The target, ADP-ribosylation factor-like protein 11: MGSVNSRGHKAQVVMLGLDCAGKTTILYKLKGNRLVDTLPTVGFNVEPLEAPGHVSLTLWDIGGQTQLRATWKDYLEGIDLLVYVLDSTDEARLPEAVAELEEVLEDPNMAGVPFLVLANKQEAPDALPLLEIRNRLDLERFQDHCWELRACSALTGQGLQEARQSLLHLLRS

The starting binder, a nanobody: QVQLVESGGGLVQAGGSLRLSCAASGSDVSTNRSGWYRQAPGKQRELVAAIIKSGRIFYADSVKGRFTLSRDNAKNTVYLQMNSLKPEDTAVYYCNVREGASYWGQGTQVTVSS

Co-folded model of the target and the binder:
Amino acid sequence: MGSVNSRGHKAQVVMLGLDCAGKTTILYKLKGNRLVDTLPTVGFNVEPLEAPGHVSLTLWDIGGQTQLRATWKDYLEGIDLLVYVLDSTDEARLPEAVAELEEVLEDPNMAGVPFLVLANKQEAPDALPLLEIRNRLDLERFQDHCWELRACSALTGQGLQEARQSLLHLLRS
Amino acid sequence: QVQLVESGGGLVQAGGSLRLSCAASGSDVSTNRSGWYRQAPGKQRELVAAIIKSGRIFYADSVKGRFTLSRDNAKNTVYLQMNSLKPEDTAVYYCNVREGASYWGQGTQVTVSS
Repeated sequence: MGSVNSRGHKAQVVMLGLDCAGKTTILYKLKGNRLVDTLPTVGFNVEPLEAPGHVSLTLWDIGGQTQLRATWKDYLEGIDLLVYVLDSTDEARLPEAVAELEEVLEDPNMAGVPFLVLANKQEAPDALPLLEIRNRLDLERFQDHCWELRACSALTGQGLQEARQSLLHLLRS
Repeated sequence: QVQLVESGGGLVQAGGSLRLSCAASGSDVSTNRSGWYRQAPGKQRELVAAIIKSGRIFYADSVKGRFTLSRDNAKNTVYLQMNSLKPEDTAVYYCNVREGASYWGQGTQVTVSS
């Protein structure tokens, strides 16, 4: 089945990642909102987005603090696309972030579902290079999924148009 | 009801070893994510080691090569073997099991003296 249905069905896009990765900022930048200070997400934010070609989607921004991660599986039923956000400056928690991503991808509801990894905070001088993040994630293992990895900065907006285009491309897969 | 009983913490000299145990009941460690987190005074709780449902094991970079996560499915127990301990490893260590919700032990203190 295609992951996008323009016949009155909204594509369900779920955004996950550890706390402080910048998910909520990315959400509002993708809507065209100006940068705002955000607090850690305790539950979720849901935003409708309209995309070219009359594609409508619902973006679910789910809280990423340790105690909330057990609930991530509850958002995977009917998912059309996973967006997974990493903090490129947080090398110390990268193993934790990879463990959480792999557990999500093992969920039966994720079978065949495309995913987009956003390496956020690439504007920071101590950000890990995209190639190193790719190697640590070992994404080549996921041959049963369409996936992309993109560098971005929610702070500056750099890379977000490309992230939007990747999101739309993956939804058509 | 999921219950987690931690043991094995204590005071040890730098360079020494400890083995932490987490005996679980009400949850099957062979089919659920489990592992260890730690929290030092004034710091955020951080991942030490986790085994995810597929059986893959992840370690924090700061402990990789020194700590080994394992489980004994017959005893429904998760272990953390900690070798070459450093003062920076001083923390309360928490067992964690994820089965529908996150369950935590009460914590066991590890103190590494110089």

The site is a helical surface rich in glutamate. The binder's R33 and R98 form salt bridges with the target's E100 and E103, while its CDR2 loop lies across V98, A99, E102 and E106. Framework residues reach the target's T66, E96 and R136. Numbering runs sequentially along each chain and follows no antibody scheme.

All structures and binding outcomes here are computed, and none is measured. Each design is compared with the parent sequence, the best one found up to that point.

## Design 1: Lysine at 98

The binder with R to K at position 98, in CDR3, is predicted to bind far less avidly than the parent sequence. The arginine rests against the target's R69 and A70 and pairs with E100 and E103. With lysine, no reliable pose emerges. Charge is conserved, so the loss may reflect arginine's reach and its flat guanidinium group, which can span neighbouring carboxylates.

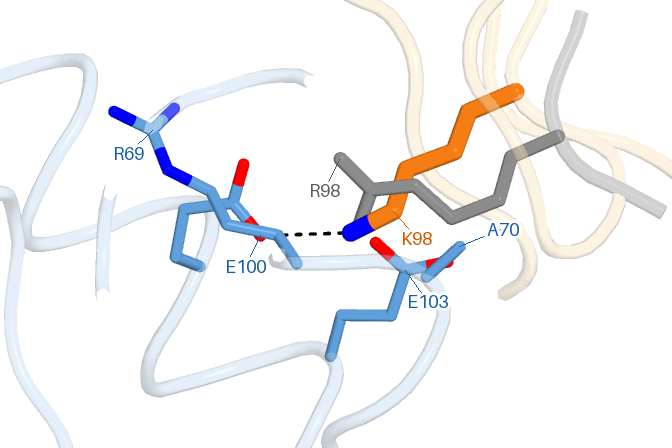
R to K at position 98 beside target residues R69, A70, E100 and E103, with the old side chain gray, the new one orange and the target's residues blue. In every panel, a dashed line is a polar contact in that particular model; the discussion ignores those that don't recur across predictions.

## Design 2: Aspartate at 99

Changing E to D at position 99, in CDR3, brings a predicted gain in complex formation. Neither side chain makes a lasting contact with the target, so the contacts do not explain the result. The shorter acid might influence how the loop presents the neighbouring R98. D99 enters the parent sequence.

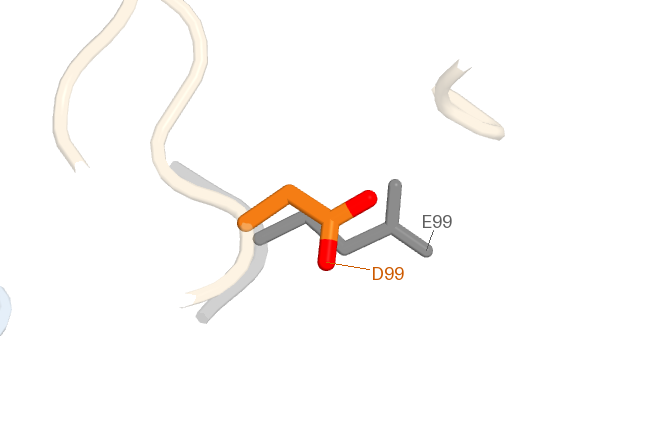
E to D at position 99, with no target residue near enough to draw.

## Design 3: Valine at 52

The variant with I to V at position 52, in CDR2, shows greatly reduced binding in the prediction. In the parent sequence, isoleucine lies against the target's E102, E103 and E106, whose methylene groups offer a nonpolar surface beneath their charged tips. Valine, one carbon smaller, yields no dependable complex, perhaps because it covers too little of that surface. The isoleucine stays.

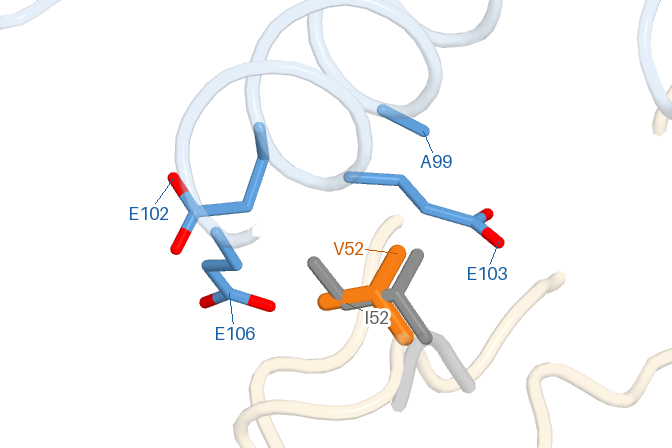
I to V at position 52, with the target's A99, E102, E103 and E106.

## Design 4: Leucine at 52, alanine at 53

For predicted binding, I to L at position 52 together with K to A at position 53 is strongly beneficial. Leucine meets E102, E103 and E106 of the target, just as isoleucine does. Its CDR2 neighbour, the lysine, only grazes E103 and E106, and alanine keeps a faint contact with E106.

Leucine branches farther from the backbone and may fit better, or removing a long, flexible lysine that forms no salt bridge may help. Neither mutation is tested alone, so the credit belongs to the pair. Both are carried forward.

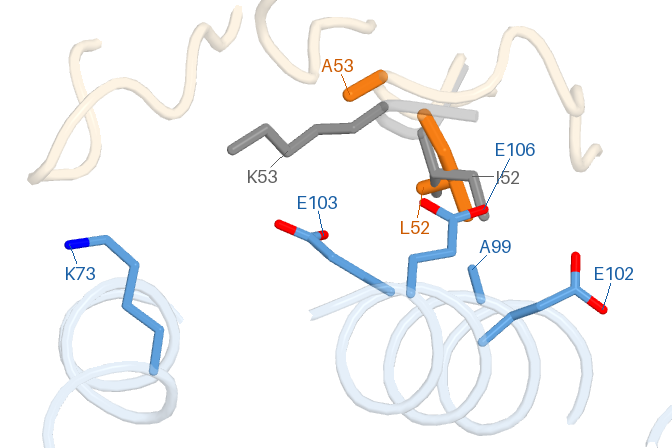
I to L at position 52 and K to A at position 53, near the target's K73, A99, E102, E103 and E106.

## Design 5: Tryptophan at 58

Once F to W at position 58 is in the sequence, affinity is expected to be much lower. This CDR2 phenylalanine sits on the target's V98, A99 and E102, a largely nonpolar patch amid the acids. The tryptophan variant finds no convincing pose. Its larger double ring may not fit where the phenyl ring does, and F58 is retained.

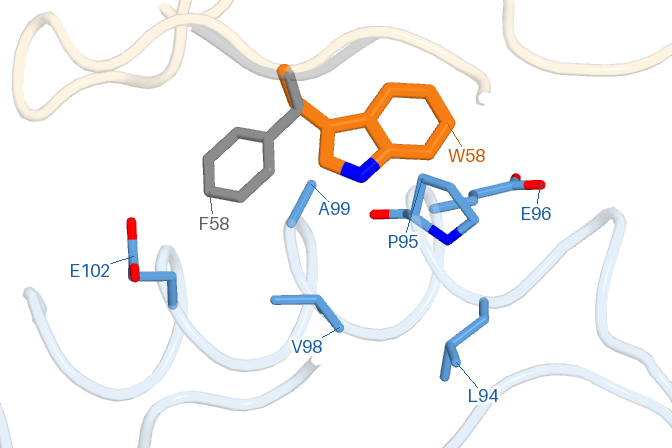
F to W at position 58, laid onto the parent sequence's pose, with target residues including V98, A99 and E102.

## Design 6: Lysine at 33

Introducing R to K at position 33, in CDR1, is predicted to make binding much weaker. Yet lysine keeps the arginine's salt bridges to the target's E100 and E103, and still leans on E103. The contacts alone do not account for the loss, although a single ammonium group may bridge these acids with poorer geometry than a guanidinium. The mutation is dropped.

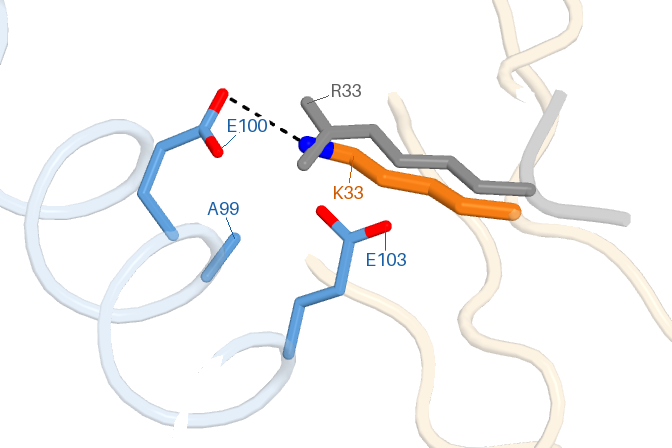
R to K at position 33 beside A99, E100 and E103 of the target.

## Design 7: Aspartate at 102

The binder with S to D at position 102, in CDR3, is expected to bind more avidly than the parent sequence. Serine just brushes the target's A70, and aspartate brushes both T66 and A70. Meanwhile, the binder's framework Y37 loses its packing against T66.

These small shifts offer no clear cause. The target's R69 and K73 lie on the same stretch and could favor a negative charge, but no salt bridge to the aspartate appears. D102 joins the parent sequence.

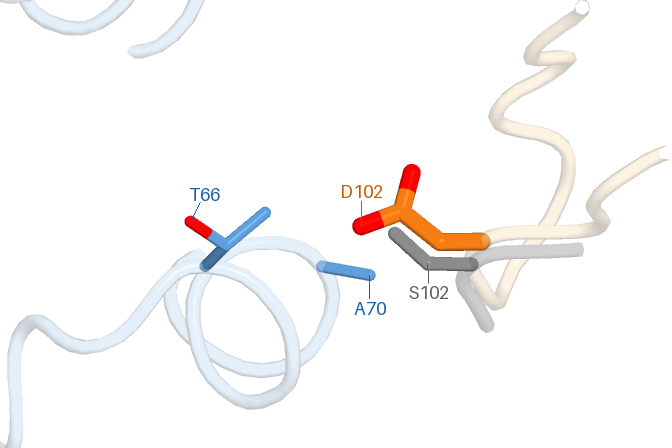
S to D at position 102, next to the target's T66 and A70.

## Design 8: Arginine at 58

Changing F to R at position 58 causes a large predicted loss in complex formation. Arginine still lies against the target's A99 and E102 and gains a salt bridge to E102, but it leaves V98 and brings its charge close to the target's R141. Elsewhere in the binder, R56 loses its own bridge to E102, and L52 lifts off E103 and E106.

The new ion pair thus seems only to replace an existing one, at a cost in packing and repulsion. Phenylalanine remains.

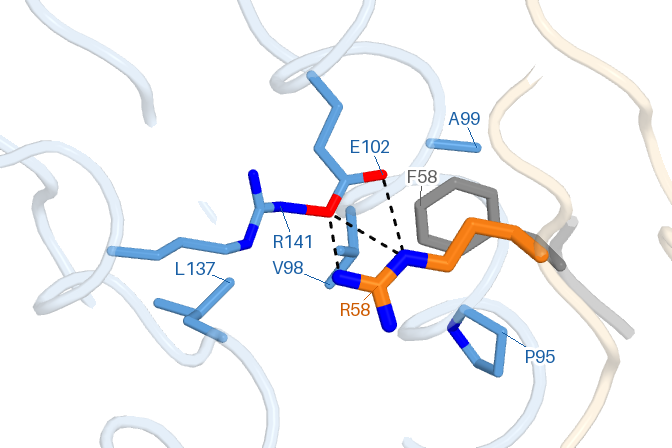
F to R at position 58, with target residues including V98, A99, E102 and R141.

## Design 9: Proline at 102

The variant with D to P at position 102 shows sharply reduced binding in the model. The aspartate has only glancing contact with the target's T66 and A70, yet with proline the binder has no credible placement. Proline restricts the backbone and lacks an amide hydrogen, so it may distort CDR3 in a way that serine and aspartate do not. The binder keeps D102.

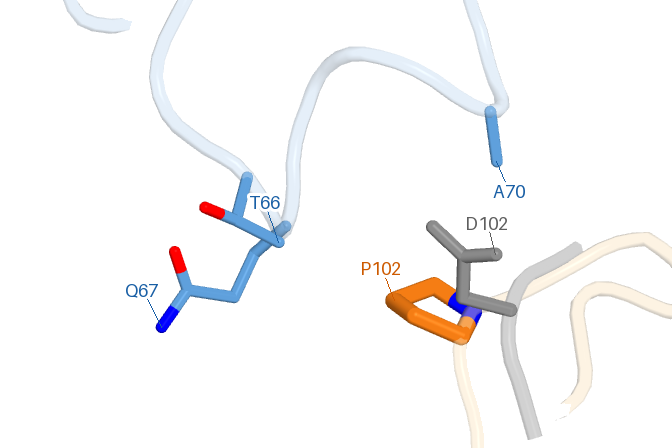
D to P at position 102 near the target's T66, Q67 and A70.

## Design 10: Histidine at 98

For predicted binding, R to H at position 98 is highly detrimental. No well-defined complex replaces the one in which arginine lies along the target's R69 and A70 and reaches E100 and E103. Histidine is shorter and mostly uncharged at neutral pH. As with lysine, the result suggests a need for both length and a broad cationic tip, and R98 stays.

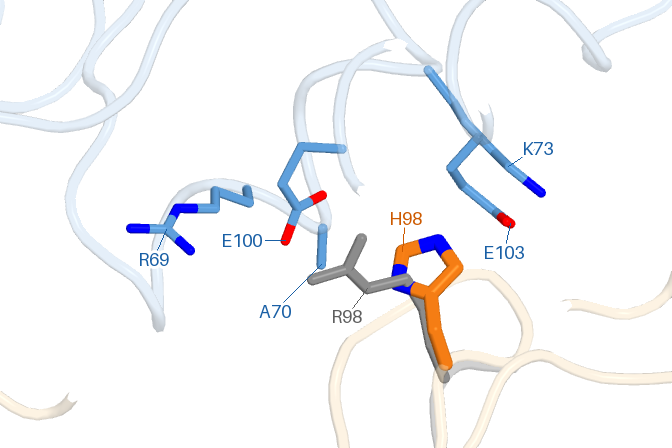
R to H at position 98, with the target's R69, A70, K73, E100 and E103.

## Design 11: Histidine at 33

With R to H at position 33 in the sequence, the computed affinity is much lower. Histidine still packs against the target's E103 and forms a hydrogen bond to it, but the salt bridges to E100 and E103 disappear. A neutral hydrogen bond is probably a poor substitute among these acids. Since lysine also fares badly, the preference appears to be for arginine itself, which is kept.

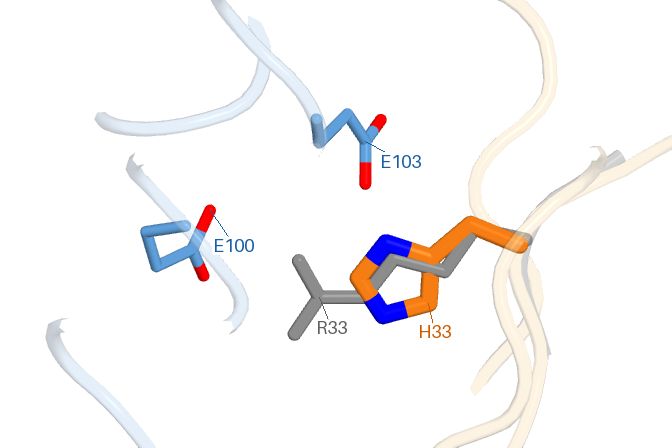
R to H at position 33 beside the target's E100 and E103.

## Design 12: Isoleucine at 52, valine at 58

Combining L to I at position 52 with F to V at position 58 is expected to make binding weaker. Isoleucine holds the target's E102 but gives up E103 and E106. Valine touches P95 and A99, leaving the V98 and E102 contacts that the ring makes. The binder's S54 also loses its hydrogen bond to E106.

CDR2 appears to sit less fully on the helix, though the effect cannot be divided between the mutations. Neither is adopted.

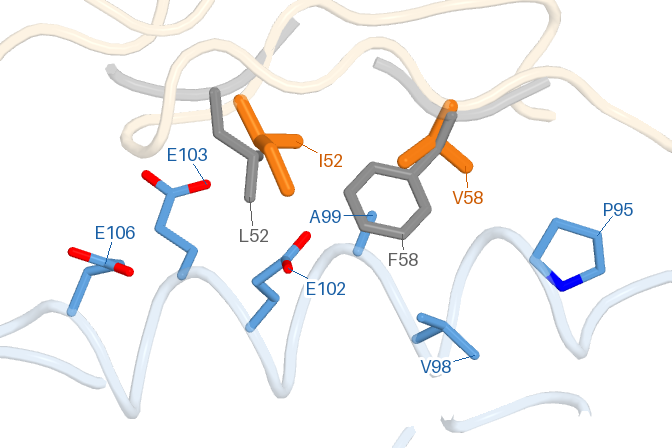
L to I at position 52 and F to V at position 58, with the target's P95, V98, A99, E102, E103 and E106.

## Design 13: Asparagine at 56, glutamate at 98

The binder with R to N at position 56 and R to E at position 98 is predicted to bind far less avidly than the parent sequence. R56, in CDR2, pairs with the target's E102 despite the nearby R141, while R98 pairs with E100 and E103. The double mutant has no trustworthy pose.

Asparagine cannot form a salt bridge, and glutamate would put an acid among acids. Because other replacements at 98 are damaging by themselves, this design says little about position 56. Both arginines remain.

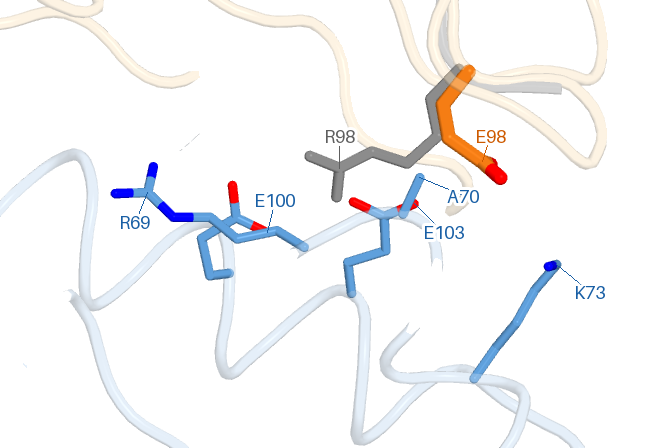
R to E at position 98, laid onto the parent sequence's pose, with the target's R69, A70, K73, E100 and E103.

## Design 14: Phenylalanine at 59

Changing Y to F at position 59, in CDR2, makes essentially no difference to predicted complex formation. Either ring only skims the target's P95, so the tyrosine hydroxyl seems to contribute little to recognition. The parent sequence keeps Y59.

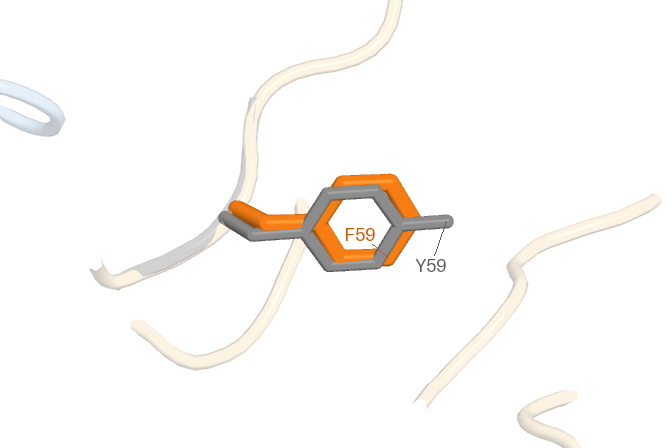
Y to F at position 59, with no target residue close enough to be drawn.

## Design 15: Serine at 52

The variant with L to S at position 52 shows much poorer computed binding. Serine forms a hydrogen bond to the target's E106 but surrenders leucine's packing on E102, E103 and E106. The binder's R56 now rests against R141, and its R98 against E103, without making up the deficit. As with valine, a small side chain probably leaves too much of the helix uncovered. Leucine stays.

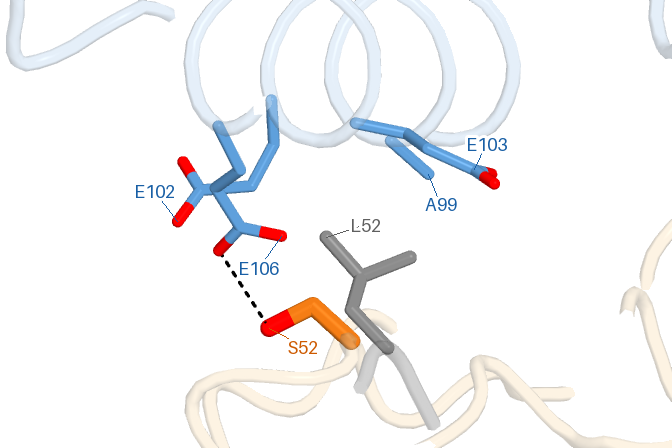
L to S at position 52, with the target's A99, E102, E103 and E106.

## Design 16: Isoleucine at 52, methionine at 58

For predicted binding, L to I at position 52 together with F to M at position 58 is strongly detrimental. Isoleucine lies on the target's A99 and E102, away from E103 and E106. Methionine preserves the V98 and A99 contacts but misses E102. The binder's R56 gains packing on E102, while S54 loses its hydrogen bond to E106.

This resembles the isoleucine and valine pair, and the contacts do not explain why the loss is larger here. A flexible chain may be a poor stand-in for a rigid ring. Neither mutation is kept.

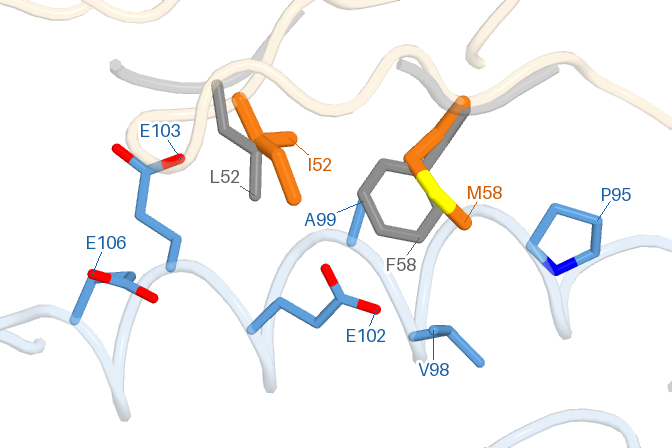
L to I at position 52 and F to M at position 58, near the target's P95, V98, A99, E102, E103 and E106.

## The resulting binder

The best sequence overall is that of design 7: QVQLVESGGGLVQAGGSLRLSCAASGSDVSTNRSGWYRQAPGKQRELVAAILASGRIFYADSVKGRFTLSRDNAKNTVYLQMNSLKPEDTAVYYCNVRDGADYWGQGTQVTVSS

It carries L52, A53, D99 and D102, and is predicted to bind far better than the starting nanobody, with a confidently modelled interface.

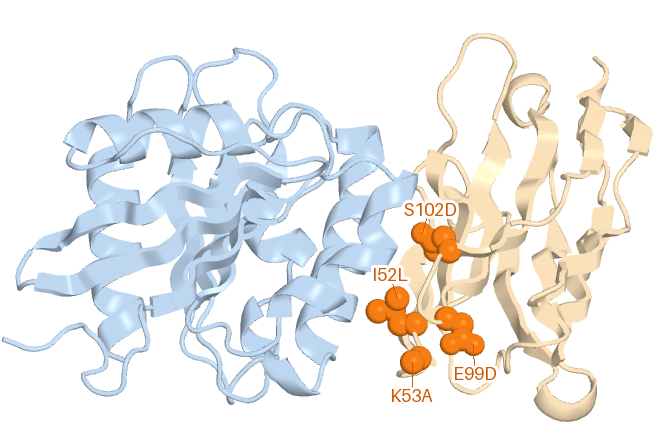
The whole final complex, with the target pale blue, the binder pale orange and the side chains that differ from the start as orange spheres.

## What the target asks of a binder

The predictions favor arginine at binder positions 33 and 98, facing the target's E100 and E103. In CDR2 they favor a sizeable aliphatic residue at 52 across E102, E103 and E106, best as leucine paired with alanine at 53, and phenylalanine at 58 over V98, A99 and E102. In CDR3, aspartate is preferred at 99 and 102, despite little direct contact. Position 59 tolerates either tyrosine or phenylalanine.

Supporting contacts, not tested individually, join the binder's S54 to the target's E106, R56 to E102, L47 to E96, D61 to R136, W104 to T66 and the G100 backbone to K73.

The predictions argue against lysine or histidine in place of R33 or R98, small residues at 52, tryptophan or arginine at 58, and proline at 102. Even on this acidic surface, they do not favor giving up nonpolar packing for a new salt bridge or hydrogen bond.